Designing a minibinder against a MarR family regulator

The target is a MarR family transcriptional regulator from Sphingomonadaceae.

Target sequence: MNGADEQLLTDLFRVITLIRRSFDRAMTEQGASLAQTKILMCIKAQLGTARAADIAEIMNLAPRTVTEALDGLEREGLIQRVPDRDDRRVKRLAITPAGEAAVAVTEPLRLQLGGKLLKALNPSERRHFHAALQKLLQGLDDA

Starting binder sequence: MGYKLERILVALLNNADLSEATIDRMEGWLKEEEDEDDSEDARFYIATFRRGLRRARARARARQ

Folding the sequences together gives this model.
Amino acid sequence: MNGADEQLLTDLFRVITLIRRSFDRAMTEQGASLAQTKILMCIKAQLGTARAADIAEIMNLAPRTVTEALDGLEREGLIQRVPDRDDRRVKRLAITPAGEAAVAVTEPLRLQLGGKLLKALNPSERRHFHAALQKLLQGLDDA
Amino acid sequence: MGYKLERILVALLNNADLSEATIDRMEGWLKEEEDEDDSEDARFYIATFRRGLRRARARARARQ
Repeated sequence: MNGADEQLLTDLFRVITLIRRSFDRAMTEQGASLAQTKILMCIKAQLGTARAADIAEIMNLAPRTVTEALDGLEREGLIQRVPDRDDRRVKRLAITPAGEAAVAVTEPLRLQLGGKLLKALNPSERRHFHAALQKLLQGLDDA
Repeated sequence: MGYKLERILVALLNNADLSEATIDRMEGWLKEEEDEDDSEDARFYIATFRRGLRRARARARARQ
């Protein structure tokens, strides 16, 4: 990897971590948890097929960290662990209606924060950024 | 959008041949965040990236 590409990845890392800090602080100020919201959204996106190990891999977290978070979410009624139809020893994760509501309550704030972030970019820059992200996502989905 | 962007970054951390100097700089920023905010949410998102950096460092050392 050349030096310019390494610098680009360094800048990407910094931007992403600063964005997460900003979202985390704003959501916490409103009494919401970014971590809880992201886990619920991840489970919802898996459409009932995910095991705890799948969530750990997707979110790049240690299994114990994920298990503790999922235990809390289940205790709050935001998810359910459901036995797999074909193998009852396998537990799949399902978001509950309460979990969906918890995610939905944070949506206006998340949209507002995204809008503030994008104000640094003019419309042309936003279009190019969106296009670049789509190419990267397509590459990950094809792999 | 948020978890997709993290997927991209994690994939880059797991696959790119970063120098140890760059990894050290990235770890320094995470440590700075951790020192300023020890909330459960901050620890959660920091853990996401720290795991990727550990993998990147293992690869960097294997190339020596």

None of these binders has been made or assayed, so all structures and effects on binding are predictions.

1. In the starting design, which is the first reference, M26 in helix 2 rests against target T10 and F13, while loop residue L18 grazes target M1, E6 and L9. What do L18M and M26S do together? They are expected to hurt badly, and the candidate cannot be placed reliably on the target. Serine probably leaves the hydrophobic surface around target F13 uncovered, although L18M may share the blame.

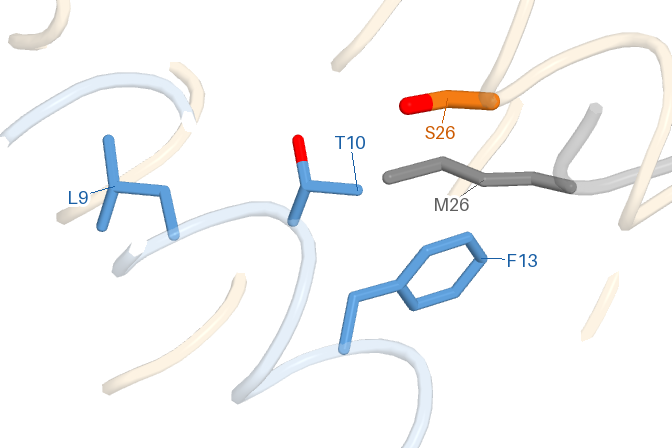
Binder M26S, with the old side chain in gray, the new one in orange, and target L9, T10 and F13 in blue. Each close-up shows one of several predicted models, with close polar atoms joined by dashes; the text counts only contacts that most of the models share.

2. Binder T22 hydrogen-bonds to target E6, and binder A47 lies at the edge of target N60 and L61. How does a candidate with T22L and A47T fare? Predicted binding is reduced. L22 turns to target L9, T47 only brushes target T65, and binder S19 loses its backbone bond to target E6. Leucine has no hydroxyl, so a loosened hold on that glutamate is a likely cause.

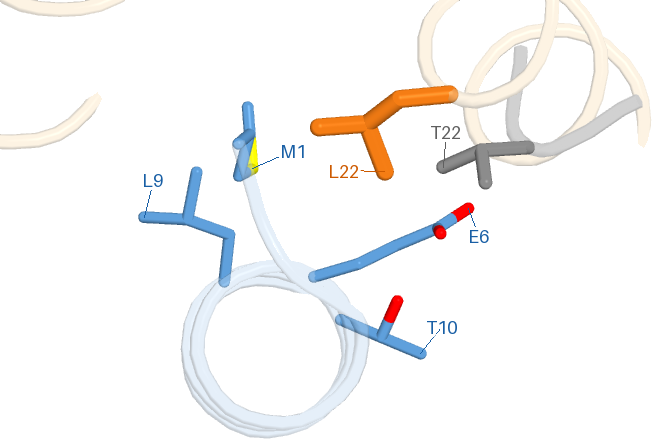
Binder T22L beside target M1, E6, L9 and T10.

3. Binder A42, in helix 3, has only marginal contact with target D24. Does A42H make a difference? Predicted binding is essentially unchanged, and the reference stays. The histidine forms a hydrogen bond to target R20, which may do little more than replace bonds to water.

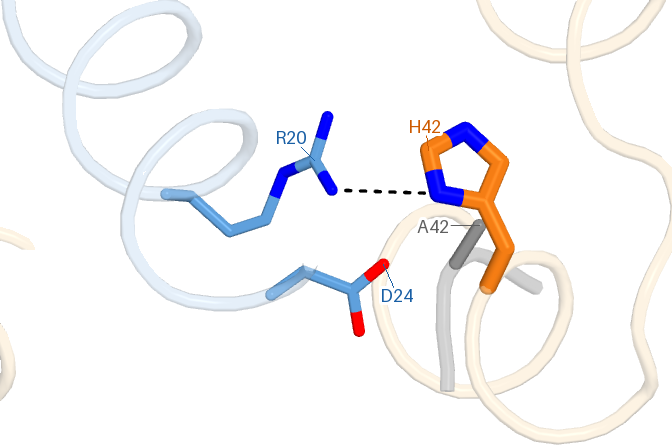
Binder A42H with target R20 and D24.

4. Binder T48 hydrogen-bonds to the backbone of target M59 and, through its own backbone, to target N60, which binder G52 just reaches. What follows from T48S and G52A? The modelled interface improves, and this candidate becomes the reference. S48 keeps those bonds, adds one to the backbone of target N60 and meets target L61, while A52 stays peripheral. Serine may fit this loop more closely, or alanine may steady helix 3 better than glycine; the pair does not separate these effects.

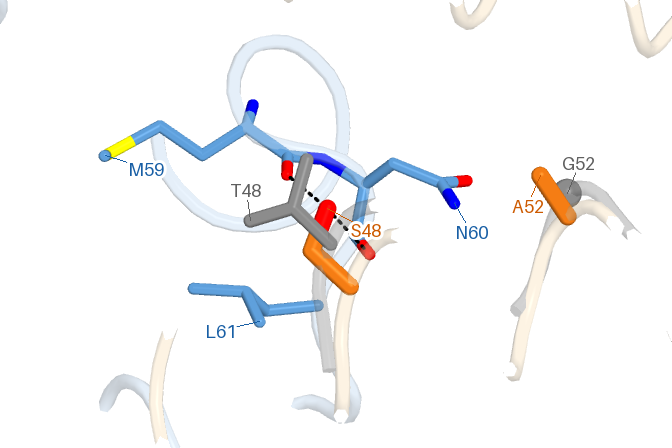
Binder T48S and G52A near target M59, N60 and L61.

5. Binder L18 now lies against target E6, and binder R51 against target N60 and L61. What happens when L18F and R51Y make both aromatic? The candidate is expected to be a much weaker binder. F18 contacts target M1 and L9, and Y51 extends its reach to target A62, but the bond from the backbone of binder S48 to target N60 disappears. The rigid rings may nudge the binder out of position even as they touch more residues.

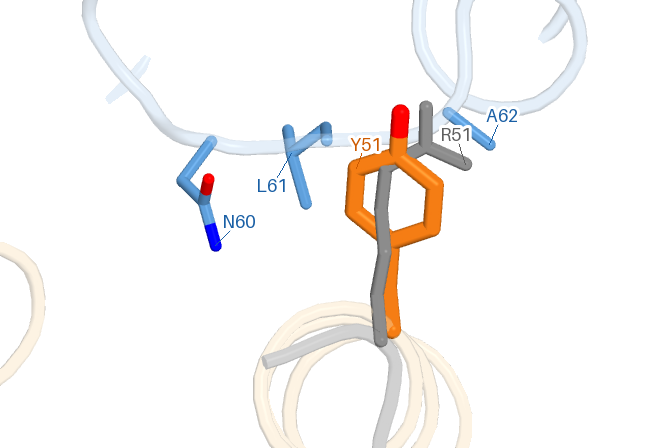
Binder R51Y alongside target N60, L61 and A62.

6. Binder S19 bonds to target E6 through both backbone and side chain, and binder L30 leans on target F13. Where do S19K and L30W lead? The modelled interface deteriorates sharply. K19 keeps the backbone bond but forms no salt bridge with target E6. W30 finds no stable contact, and binder L13 also leaves target F13. Disrupted packing around that phenylalanine is a plausible cause, perhaps compounded by losing the serine hydroxyl.

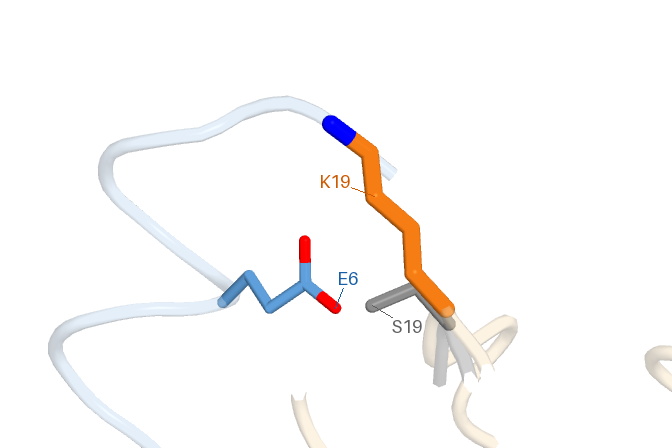
Binder S19K next to target E6.

7. Binder E33 forms a salt bridge with target R20 and touches target R21, while binder S48 bonds to target M59 and N60. What is the effect of E33Q with S48H? The pair is expected to hurt. Q33 bonds to the backbone of target T17 but gives up the salt bridge. H48 loses the bonds to target N60, and binder R51 comes away from the same loop. Lost charge pairing and crowding by histidine could both contribute.

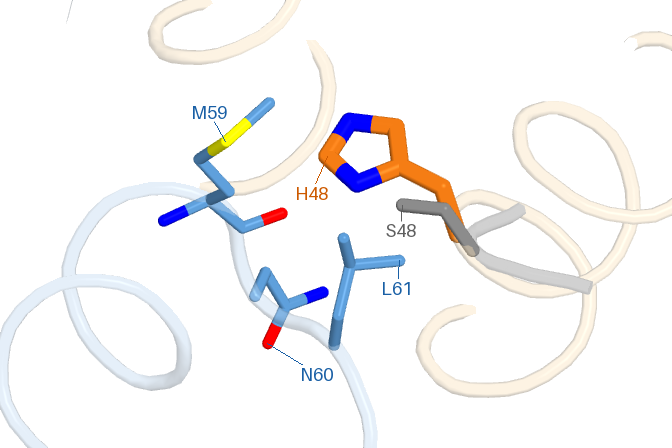
Binder S48H with target M59, N60 and L61.

8. Binder E6 pairs with target K38, and binder D37 sits near another acid, target D24. How do E6D and D37S compare with the reference? Predicted binding is improved, and both substitutions are carried forward. D6 preserves the salt bridge, S37 makes little contact, and binder S39 gains a hydrogen bond to target D24. Relief of charge repulsion is the simplest explanation, though the shorter acid at position 6 may matter too.

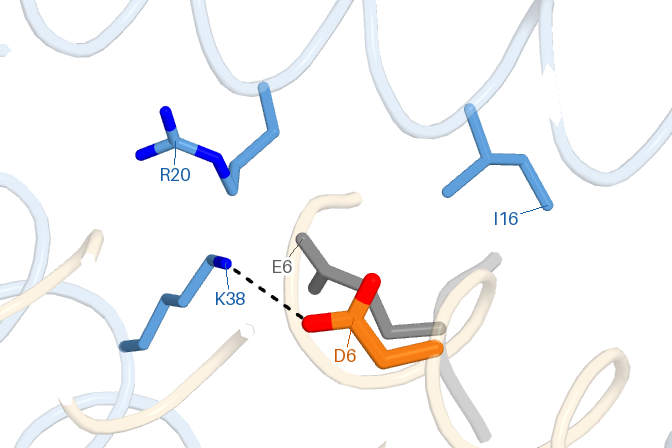
Binder E6D near target I16, R20 and K38.

9. Binder M26 covers target T10 and F13, and binder L18 skims target M1, E6 and L9. What if L18M is combined with M26W? Predicted binding is greatly reduced. W26 adds contact with target L9 and a hydrogen bond to target T10, while M18 only grazes target E6. Farther away, binder Y3 loses target K38, M41 and C42. Tryptophan may shift the whole binder, but L18M also appears in candidate 1 and remains a suspect.

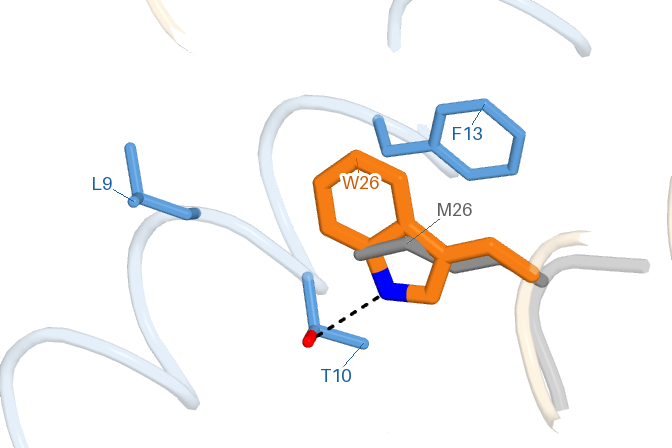
Binder M26W beside target L9, T10 and F13.

10. Binder L9 nestles among target L12, F13 and I16. Binder D41, though close to target D24, forms salt bridges with target R20 and K38. What comes of L9V and D41Y? This candidate is expected to be a weaker binder. The shorter V9 no longer reaches target F13. Y41 lies against target R20 and D24 and bonds to the backbone of target R21, but cannot form salt bridges. Either loss could explain the result.

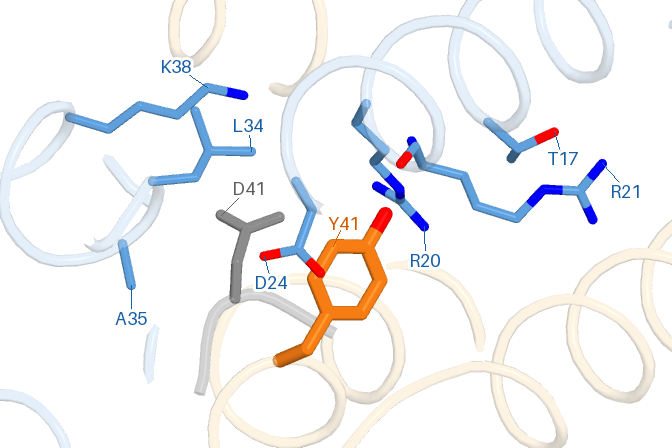
Binder D41Y among target R20, R21, D24 and K38.

11. Binder F49, in helix 3, contacts target F13. What does F49M do by itself? It is expected to help, and it joins the reference. M49 still touches target F13, while contacts elsewhere are both gained and lost, leaving no clear explanation. A flexible methionine may simply settle against the target's ring more easily than another ring does.

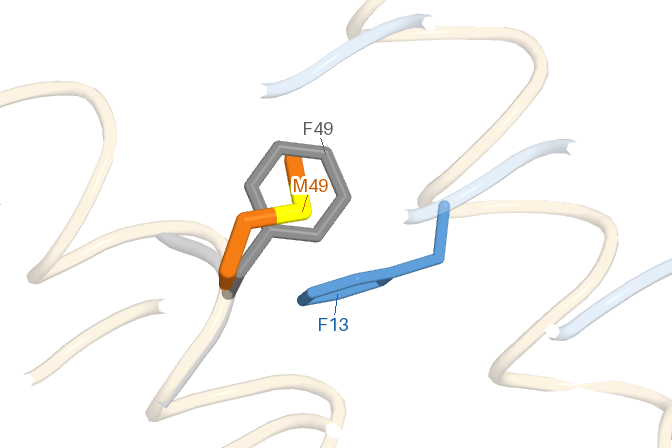
Binder F49M next to target F13.

12. Binder S19 still hydrogen-bonds to target E6. How does the interface respond to S19H? Predicted binding stays about level, so serine is retained. H19 reproduces the backbone and side-chain bonds and also rests against the glutamate. Histidine can apparently fill the same role, which lysine in candidate 6 fills only in part.

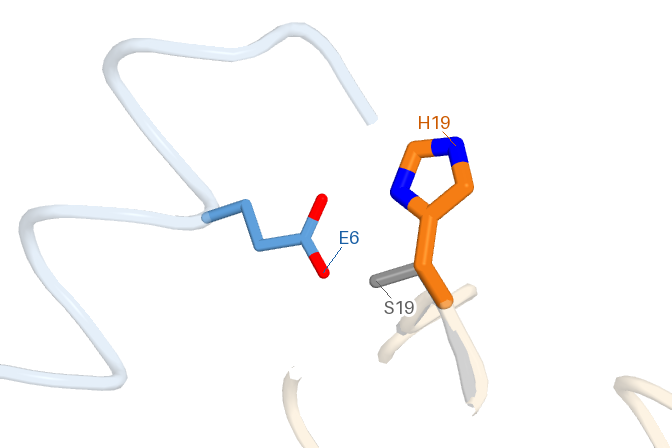
Binder S19H with target E6.

13. In helix 1, binder L12 touches target L9, and binder L13 touches target F13. What results from L12D and L13Y? The modelled interface deteriorates, although both new residues keep the same partners. The likely problem is chemical: a carboxylate beside leucine sheds water with no countercharge in return, and the tyrosine hydroxyl may also suit this nonpolar patch poorly.

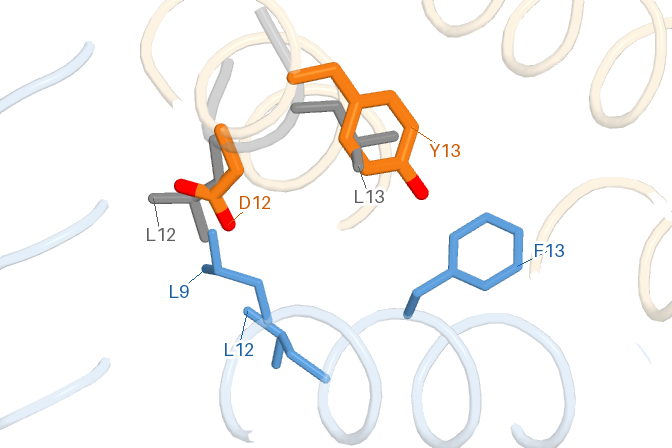
Binder L12D and L13Y near target L9, L12 and F13.

14. Binder M1 lightly contacts target M41, while binder D41 bridges target R20 and K38. How do M1I and D41I perform? They are expected to hurt severely. I1 hardly reaches target L133, and I41 lies against target R20, D24, L34 and A35 without salt bridges. Binder Y3 also loses target K38, C42 and I58. Taken with candidate 10, this suggests that the attractions of binder D41 outweigh its repulsion from target D24, though neither candidate isolates it.

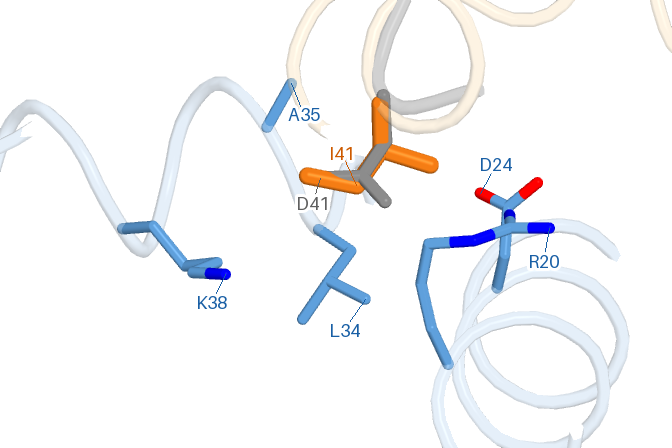
Binder D41I among target R20, D24, L34, A35 and K38.

15. Binder W29 spans target T10, F13 and R14, whereas binder A42 scarcely meets target R20 and D24. What do W29Q and A42W bring? The candidate is expected to be a far weaker binder. Q29 loses target T10, W42 presses against target R20 and R21, and binder Y3 and K4 lose contacts. Removing a broad aromatic surface, adding too much bulk at position 42, or both may be responsible.

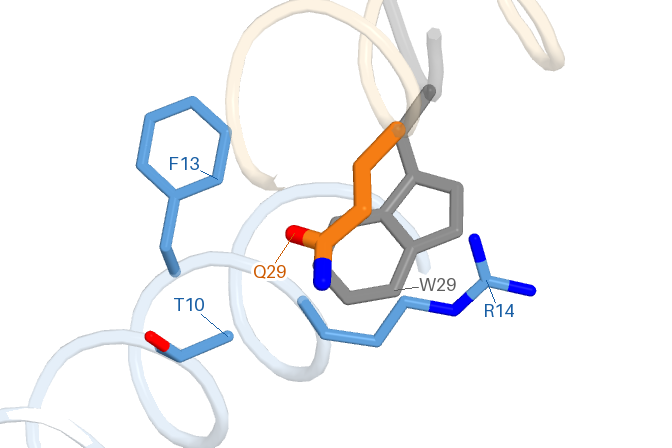
Binder W29Q beside target T10, F13 and R14.

16. Binder M26 now touches target L9, T10 and F13, and binder E40 touches target A35. Do M26F and E40R shift the balance? Predicted binding is about the same, and neither is adopted. F26 keeps target T10 and F13, and R40 keeps target A35. Unless opposing effects cancel, position 26 appears to accept another hydrophobic residue of moderate size, and position 40 either charge.

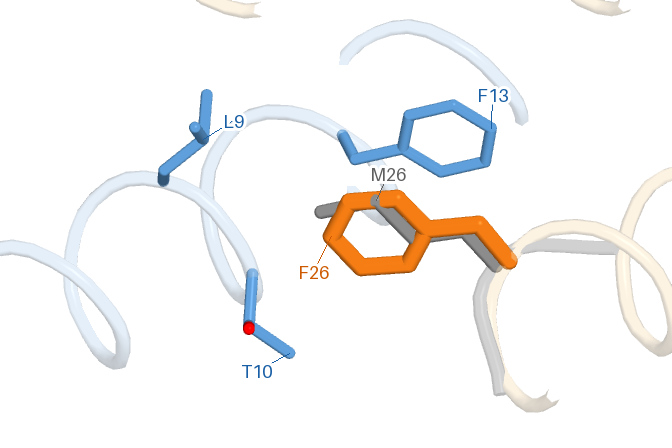
Binder M26F with target L9, T10 and F13.

17. Binder G2 makes faint contact with target K38, and binder S48 bonds to target M59 and N60. What happens with G2L and S48T? Predicted binding is effectively unchanged, and the reference stands. L2 reaches target F23, L34, K38 and R110, while the only hydrogen bond T48 retains is to the backbone of target N60. New packing may offset lost bonds, or serine may matter little and G52A account for the gain in candidate 4.

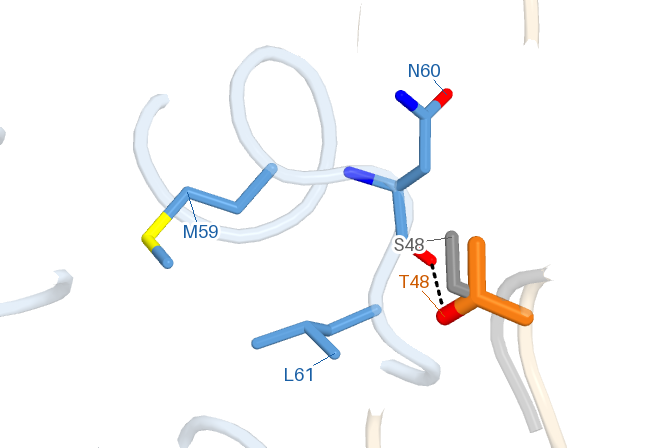
Binder S48T alongside target M59, N60 and L61.

The best design overall is candidate 11, which carries E6D, D37S, T48S, F49M and G52A. It is expected to be a much stronger binder than the starting design, and its interface is modelled with confidence.

Final binder sequence: MGYKLDRILVALLNNADLSEATIDRMEGWLKEEEDESDSEDARFYIASMRRALRRARARARARQ

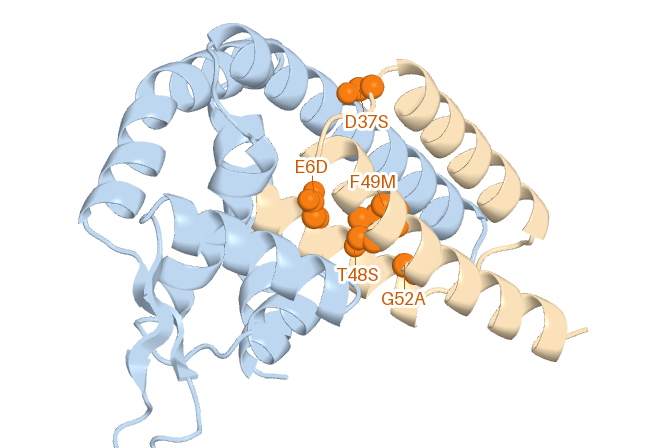
The whole final complex, with the target in pale blue, the binder in pale orange, and side chains that differ from the start as orange spheres.

The predictions favor a binder that covers target L9, T10, F13 and I16 with well-fitted hydrophobic side chains. Binder L9, L13, M26, W29, L30 and M49 surround target F13, with binder L5 and L12 alongside. Methionine in place of phenylalanine at position 49 is the only gain traced to a single substitution. Binder Y3 extends the interface to target C42 and I58, and several poor candidates lose such contacts. Binder I8 and A11 meet the target's L136, L137 and L140, though neither position is varied.

Around this core, the predictions favor matched polar groups: acids at binder positions 6, 33 and 41 for target R20, R21 and K38, and a neutral residue at position 37 beside target D24. Hydrogen-bonding side chains suit binder positions 19 and 22, facing target E6. A small hydroxyl residue at position 48, accompanied by alanine at 52, suits target M59 and N60.

The changes to avoid, all inferred from paired substitutions, are making the hydrophobic core smaller or more polar, removing the charge at binder position 33 or 41, replacing binder L18, and putting tryptophan at position 26, 30 or 42. In these models, extra contact from a bulky residue often comes with lost contacts elsewhere.